# Side-chain edits in a minibinder against a Clostridium aldehyde dehydrogenase family protein

Target sequence: MIVKKPIQYAVIIDRQGDCGVFDTMEDAIKLAHVACEKYKQYSEQRKNEIVDSVIKELELHLEEVSLMTCKENGASSYNNILYNNTNALDKCLNDNYLESRFSIINGDNSYTVNGVIVEASNPIETIIRNSILMLKAGHAVVFSSNEDVKEVFSYTIKLINRAIEAVGGPRNLVVTVKKPSVESTDILISHERITLISAIDNQDTRKIAL

Starting binder: MSEPLKNTNKDGSYSIALFSGGELVVKIVTNDKKYKRQMKRILREFVGEKGLSSEETYRKLDELVKELQEEN

Backbone model:
């Protein structure tokens, strides 16, 4: 009698991501481009509705994600993190603030997929500013965070994607990888379909002697 | 030369923008293949294991801007 071992499990790799959070940077970039192609067909009114939904969702969860950041990275006080996140969100309600930054993120095209590398102790401030700015300007965005904040980063990206989808926006306008690494960040830096990389450091480098 | 179109800028340019404290410190744009490669190398050093500071990254990008201006 021959006894066959049953198959103990089947691994199904989901390359469609989980609410904007991907296992690989290549899939994140690929699906962000698919989203951007859909998004460029949206009217300015529809883009504003999407941005408003994202702002409302972030506002509802601002204290929660601020606390998660403080717990996850251990380096900053909750009050400072919350203050900076609140200030970032409040600035995004100011049309003059957003318009002053459009020239920085707009190259030849207003419907590109832009990369953002986050080397900051307060990553949520960066997500708020860049997601709202990019969405308003008609871009998709691919974030690369760091290991110290990967969980709150993924959580916040999912909140944003759910808010976009809730008002009929396309999936994957705002994406990241679940497990950031030097290797995954290098894929983003080197990718031929990425034409703008923003590198974010929360230290005040304006004090560099010029 | 019937290569598929890439999803890049019209002139093949590549941009790096460095932000600190929510403000732009430096932005560099080039369509020159040599400078694109050097910009990508500097950015890898910024995010790499030994990580450049933002000050060192700004200095290296500023030096690259000066080289671009001298050639043109």
């Amino acid at each position: 009698m021959i006894v066959k071992k049953p198959i103990q499990y089947a691994v199904i790799i989901d390359r469609q991501g989980d609410c904007g959070v991907f296992d690989t940077m290549e899939d994140a970039i690929k699906l962000a481009h698919v989203a951007c192609e859909k998004y460029k067909q949206y009217s300015e009114q529809r883009k504003n509705e999407i941005v408003d939904s994202v702002i409302k969702e972030l506002e509802l969860h601002l204290e929660e994600v601020s606390l998660m950041t403080c717990k996850e990275n251990g380096a900053s006080s909750y009050n400072n993190i919350l203050y900076n996140n609140t200030n970032a969100l409040d600035k995004c309600l100011n049309d003059n603030y957003l318009e002053s930054r459009f020239s920085i993120i707009n190259g030849d095209n207003s419907y590109t997929v832009n990369g953002v590398i986050v080397e900051a102790s307060n990553p949520i401030e960066t997500i708020i500013r860049n997601s709202i700015l990019m969405l308003k300007a008609g871009h998709a965005v691919v974030f690369s965070s760091n290991e110290d904040v990967k969980e709150v980063f993924s959580y916040t990206i999912k909140l944003i994607n759910r808010a976009i989808e809730a008002v009929g926006g396309p999936r994957n306008l705002v994406v990241t990888v679940k497990k950031p690494s030097v290797e995954s960040t290098d894929i983003l830096i080197s990718h031929e379909r990425i034409t703008l990389i923003s590198a974010i450091d929360n230290q005040d480098t304006r004090k560099i002697a010029l | 030369m019937s290569e598929p179109l890439k999803n890049t800028n019209k002139d093949g340019s590549y941009s790096i923008a460095l932000f600190s404290g929510g403000e732009l410190v430096v932005k560099i744009v080039t369509n020159d293949k040599k400078y694109k490669r050097q910009m990508k190398r500097i950015l890898r050093e910024f995010v790499g294991e030994k990580g450049l500071s933002s000050e060192e990254t700004y200095r290296k990008l500023d030096e690259l801007v000066k080289e671009l201006q001298e050639e043109n």

All structures and binding effects described here were predicted by computation, not measured in a laboratory.

## Arginine in place of Lys40, tyrosine in place of Leu43

Relative to the starting binder, the first incumbent, these two edits weakened the predicted interaction. Both original residues, in the binder's first helix, had rested on target Ile189, and Leu43 also met Ile117 and Ile197. The mutant could not be placed reliably. Tyrosine may have crowded this hydrophobic patch, but neither edit was tested alone.

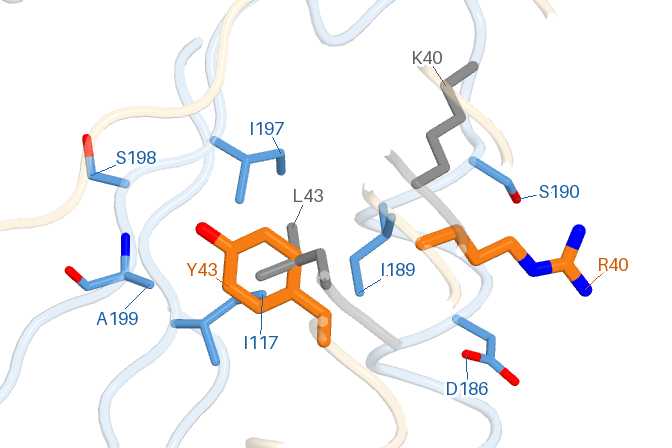
Tyr43 and Arg40 near target Ile117, Ile189 and Ile197, with old side chains gray, new ones orange and target residues blue. Each close-up shows one of several predicted models, with close polar atoms joined by dashes; the discussion ignores those that don't recur across predictions.

## Glutamine in place of Ala17

The Gln17 mutant was predicted to bind worse. Ala17, in the binder's first strand, had made backbone hydrogen bonds with target Ile197 and Ala199. Glutamine kept them, bonded to the target's Ile104 backbone and touched Ile105 and Leu196, but the binder shifted. The longer side chain probably did not fit the original seating.

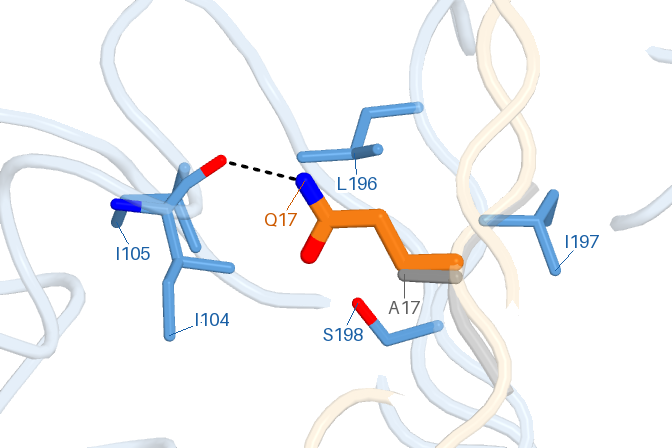
Gln17 in place of alanine, near target Ile104, Ile105 and Leu196.

## Valine in place of Ile16

For the Val16 mutant, expected binding was on par with the incumbent's, and the edit was not kept. Isoleucine at this strand position had only grazed target Ile197, and valine grazed Leu196 and Ile197. The missing carbon apparently contributed little.

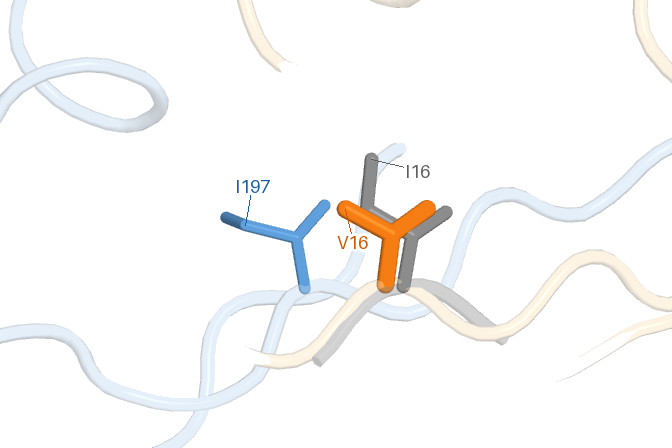
Val16 in place of isoleucine, beside target Ile197.

## Arginine in place of Glu55

With Arg55 in the binder's second helix, the modelled target was engaged about as well as before, so the incumbent stood. Neither side chain made a lasting contact with the target, which may explain why reversing the charge mattered so little.

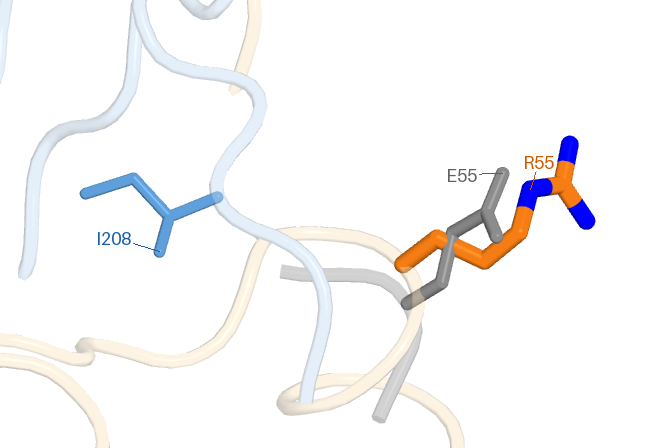
Arg55 in place of glutamate, shown with target Ile208.

## Alanine in place of Val47

This edit strengthened the predicted interaction, and the mutant became the incumbent. Val47, in the first helix, had packed against target Ile117 and Thr185, whereas alanine only brushed these and Glu119. Meanwhile binder Phe46 gained contact with Ile117, suggesting that the smaller neighbor let the aromatic ring settle against the target.

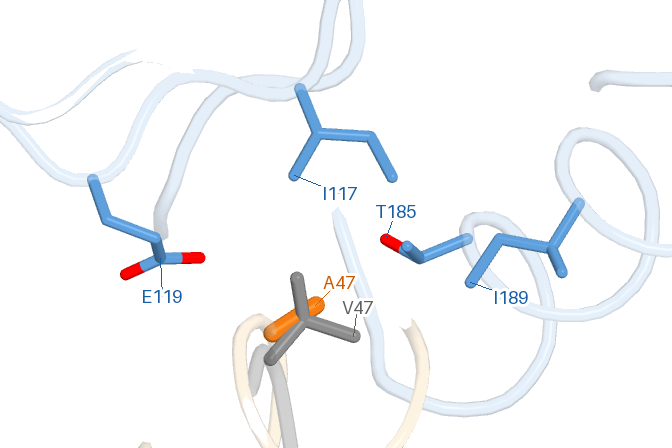
Ala47 in place of valine, near target Ile117, Glu119 and Thr185.

## Leucine in place of Tyr58

The Leu58 mutant bound worse in the prediction and was dropped. Neither residue at this second-helix position touched the target steadily, yet binder Gly21 lost its backbone bond to target Asp201. Tyrosine may have supported the binder's own shape, an indirect role the contacts could not confirm.

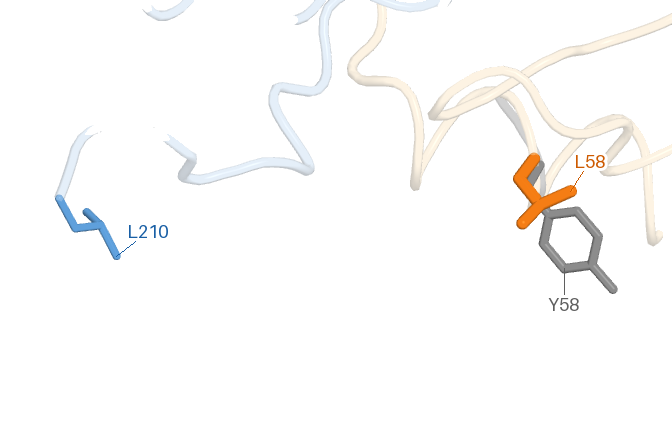
Leu58 in place of tyrosine, shown with target Leu210.

## Alanine in place of Ser15

Binding of the Ala15 mutant was expected to match the incumbent's, and serine stayed. Both residues made backbone bonds with target Thr195 and Ile197 and lay against Leu196. Although binder Ser20 lost a bond to the backbone of target Gln203, the hydroxyl at position 15 appeared dispensable.

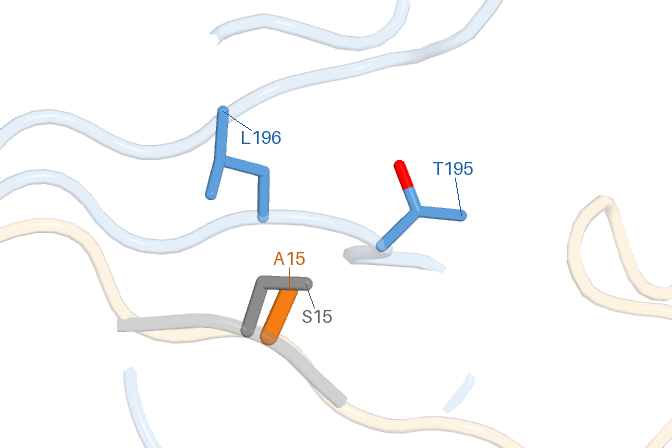
Ala15 in place of serine, beside target Thr195 and Leu196.

## Serine in place of Asn7, aspartate in place of Arg44

With these edits, predicted engagement was far poorer than the incumbent's, and no dependable binding arrangement emerged. In the incumbent, loop residue Asn7 had no persistent target contact, while Arg44 formed a salt bridge with target Asp186, bonded to Ser190 and packed on Ile189. Setting aspartate opposite Asp186 was the likelier cause, through charge repulsion, though the edits were not separated.

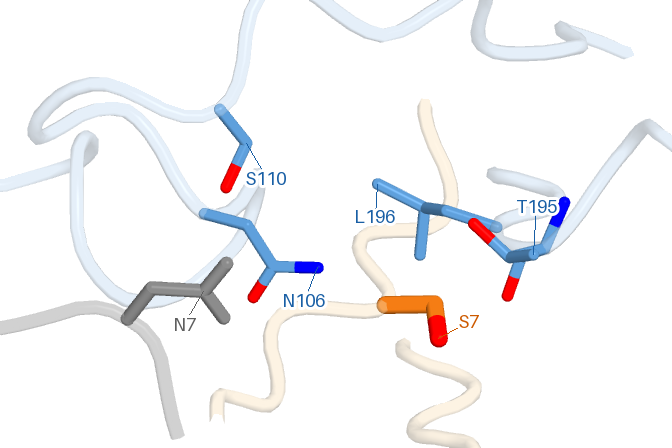
Ser7 in place of asparagine, with the mutant laid onto the earlier design's pose, near target Asn106, Ser110, Thr195 and Leu196.

## Lysine in place of Arg44, phenylalanine in place of Tyr58

Relative to the incumbent, this pair made the computed interaction weaker. Lysine still touched target Asp186 and Ile189 but lost the salt bridge and the bond to Ser190, suggesting that arginine's reach and branched hydrogen-bonding group mattered beyond its charge. Binder Ser20 and Lys27 also lost bonds to the target backbone. Phe58 made no regular target contact but could have shared the blame.

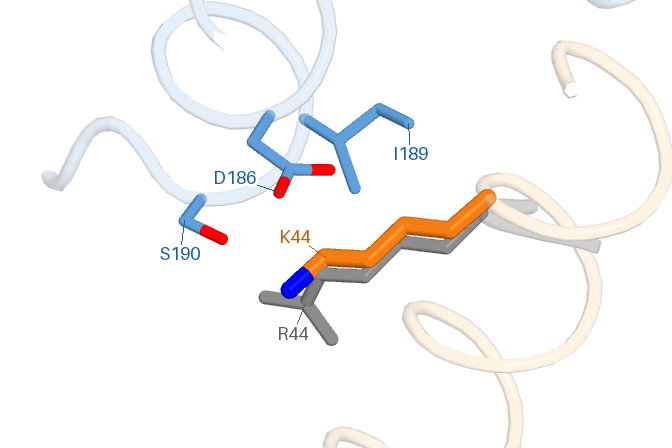
Lys44 in place of arginine, near target Asp186, Ile189 and Ser190.

## Tyrosine in place of Phe19, phenylalanine in place of Leu24

This mutant was predicted to bind better and became the incumbent. Tyr19 kept the strand's backbone bonds to target Ala199 and Asp201 and its packing on Ile200, but gave up Ile104 and Ser198. Phe24, in the second strand, covered target Ile104 as leucine had, perhaps more fully. Binder Lys27 gained a bond to the backbone of target Asn106, while Gly22 lost one to target Arg101. Neither edit could be credited alone.

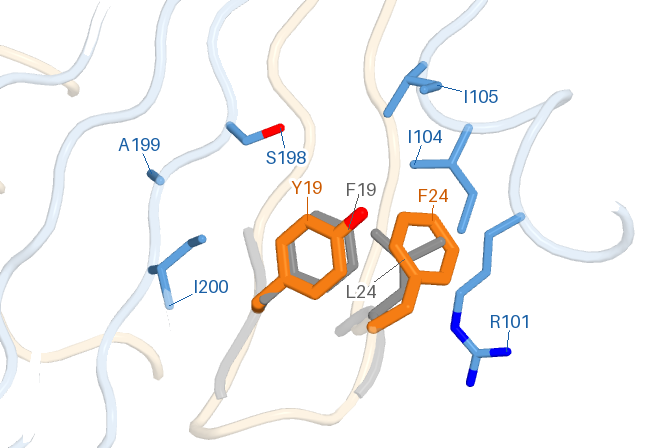
Tyr19 and Phe24 in place of phenylalanine and leucine, near target Ile104, Ser198 and Ile200.

## Valine in place of Ser15, glutamine in place of Ala17

For this mutant, expected binding was much weaker than the incumbent's. Both positions kept their backbone pairing, and glutamine added hydrogen bonds to target Ile104 and Ser198. However, the binder moved, its Lys27 lost contact with target Ser103 and the packing on Ile104, and its Lys10 lost a bond to target Asp108. Added bulk along the strand seemed to cost more than the new bonds returned.

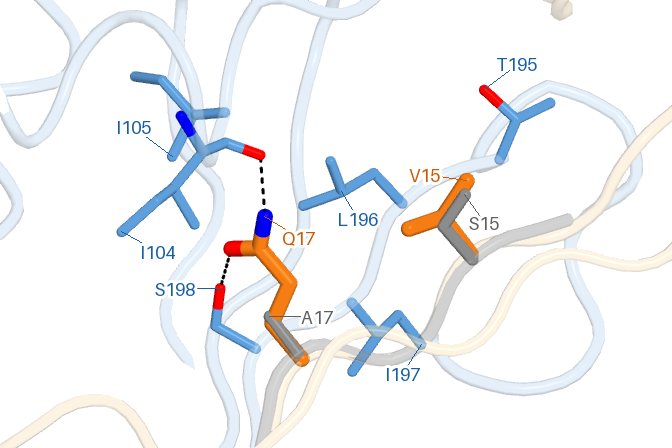
Gln17 and Val15 in place of alanine and serine, near target Ile104, Leu196 and Ser198.

## Glutamine in place of Ala17, leucine in place of Phe24

With these edits, the target was engaged far less well in the model. Leucine still met target Ile104, and glutamine again bonded to that residue's backbone, but the binder shifted and Lys10 and Lys27 lost the same contacts as in the previous mutant. Every Gln17 mutant had now shifted and fared worse, which implicated glutamine and left the cost of Leu24 uncertain.

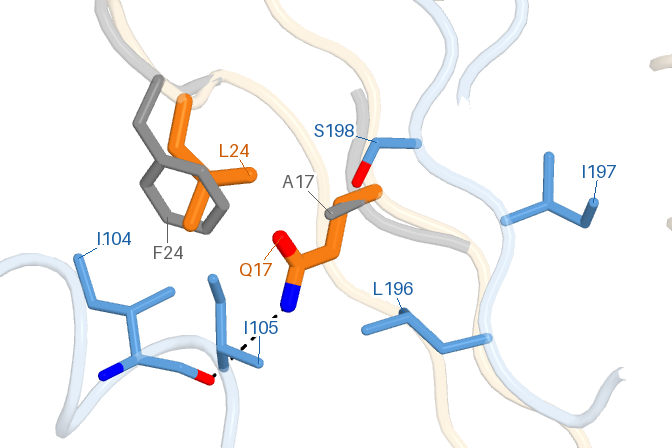
Gln17 and Leu24 in place of alanine and phenylalanine, near target Ile104, Ile105 and Leu196.

## Tryptophan in place of Glu3, histidine in place of Pro4

These edits greatly weakened the predicted interaction, leaving the binder's position uncertain. In the binder's N-terminal loop, Glu3 had made no stable target contact and Pro4 had only skimmed target Glu37. Such sparse contacts did not explain the loss.

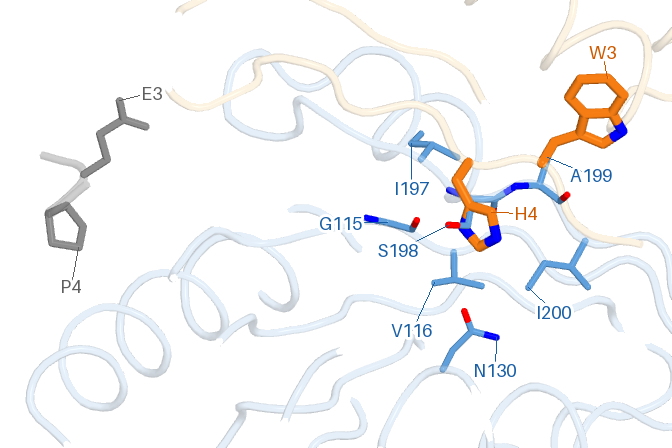
His4 and Trp3 in place of proline and glutamate, with the mutant laid onto the earlier design's pose, shown with target Val116, Asn130 and Ile197 to Ile200.

## Valine in place of Ser15

The Val15 mutant was predicted to bind far worse, and the incumbent stood. Valine kept serine's backbone bonds and contact with target Leu196 and also met Tyr111, but binder Lys10 lost its bond to target Asp108 and Ala47 left target Ile117. Since alanine had been tolerated here, valine's branched bulk was the probable fault.

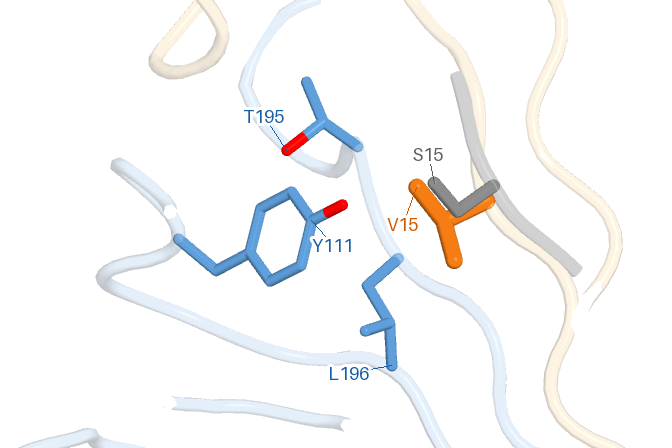
Val15 in place of serine, near target Tyr111, Thr195 and Leu196.

## Valine in place of Ile16, asparagine in place of Gly22

Expected binding of this mutant was stronger than the incumbent's, and both edits were kept. Val16, like isoleucine, hardly reached target Ile197. Gly22 had only brushed target Asn202 from the loop between the strands, whereas asparagine, whose amide both donates and accepts hydrogen bonds, bonded to target Glu125 and Arg129. The binder shifted, and its Lys10 lost the bond to target Asp108. Because Val16 alone had been neutral in an earlier background, Asn22 probably supplied the gain.

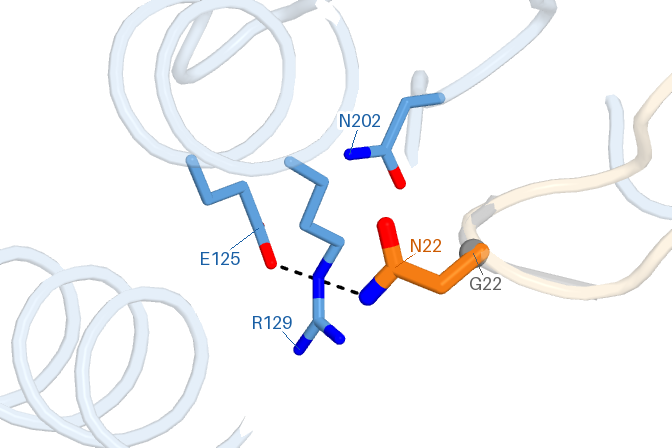
Asn22 in place of glycine, near target Glu125, Arg129 and Asn202.

## What the target wanted from a binder

The last mutant was the best overall, with a confidently modelled interface and predicted binding far better than the starting binder's. It carried Val16, Tyr19, Asn22, Phe24 and Ala47.

Final binder: MSEPLKNTNKDGSYSVALYSGNEFVVKIVTNDKKYKRQMKRILREFAGEKGLSSEETYRKLDELVKELQEEN

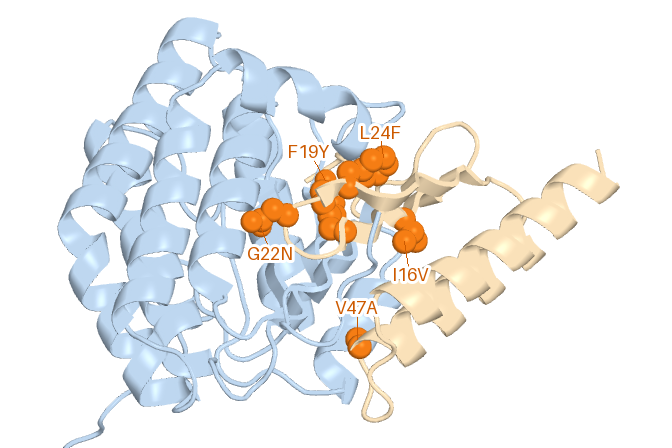
The whole final complex, with the target pale blue, the binder pale orange and side chains that differ from the start as orange spheres.

The predictions favored a binder strand pairing, through positions 15, 17 and 19, with the target backbone from Thr195 to Asp201. Small side chains suited it: serine or alanine at 15 and alanine at 17. Binder Tyr19 against target Ile200 and Phe24 against Ile104 were favored as a pair, with Lys27 bonding to the nearby target backbone and a polar amide at 22 reaching target Glu125 and Arg129.

In the binder's first helix, the preferred arrangement placed Leu43 on target Ile189 and Ile197, Arg44 opposite Asp186 and Ser190, and a small residue at 47 beside the ring of Phe46. Position 16 tolerated valine, and position 55 a charge reversal.

The predictions argued against valine at 15, glutamine at 17 and leucine at 58. Less certainly, because these edits came in pairs, they also argued against replacing Arg44 or introducing large side chains at 3, 4, 40 and 43.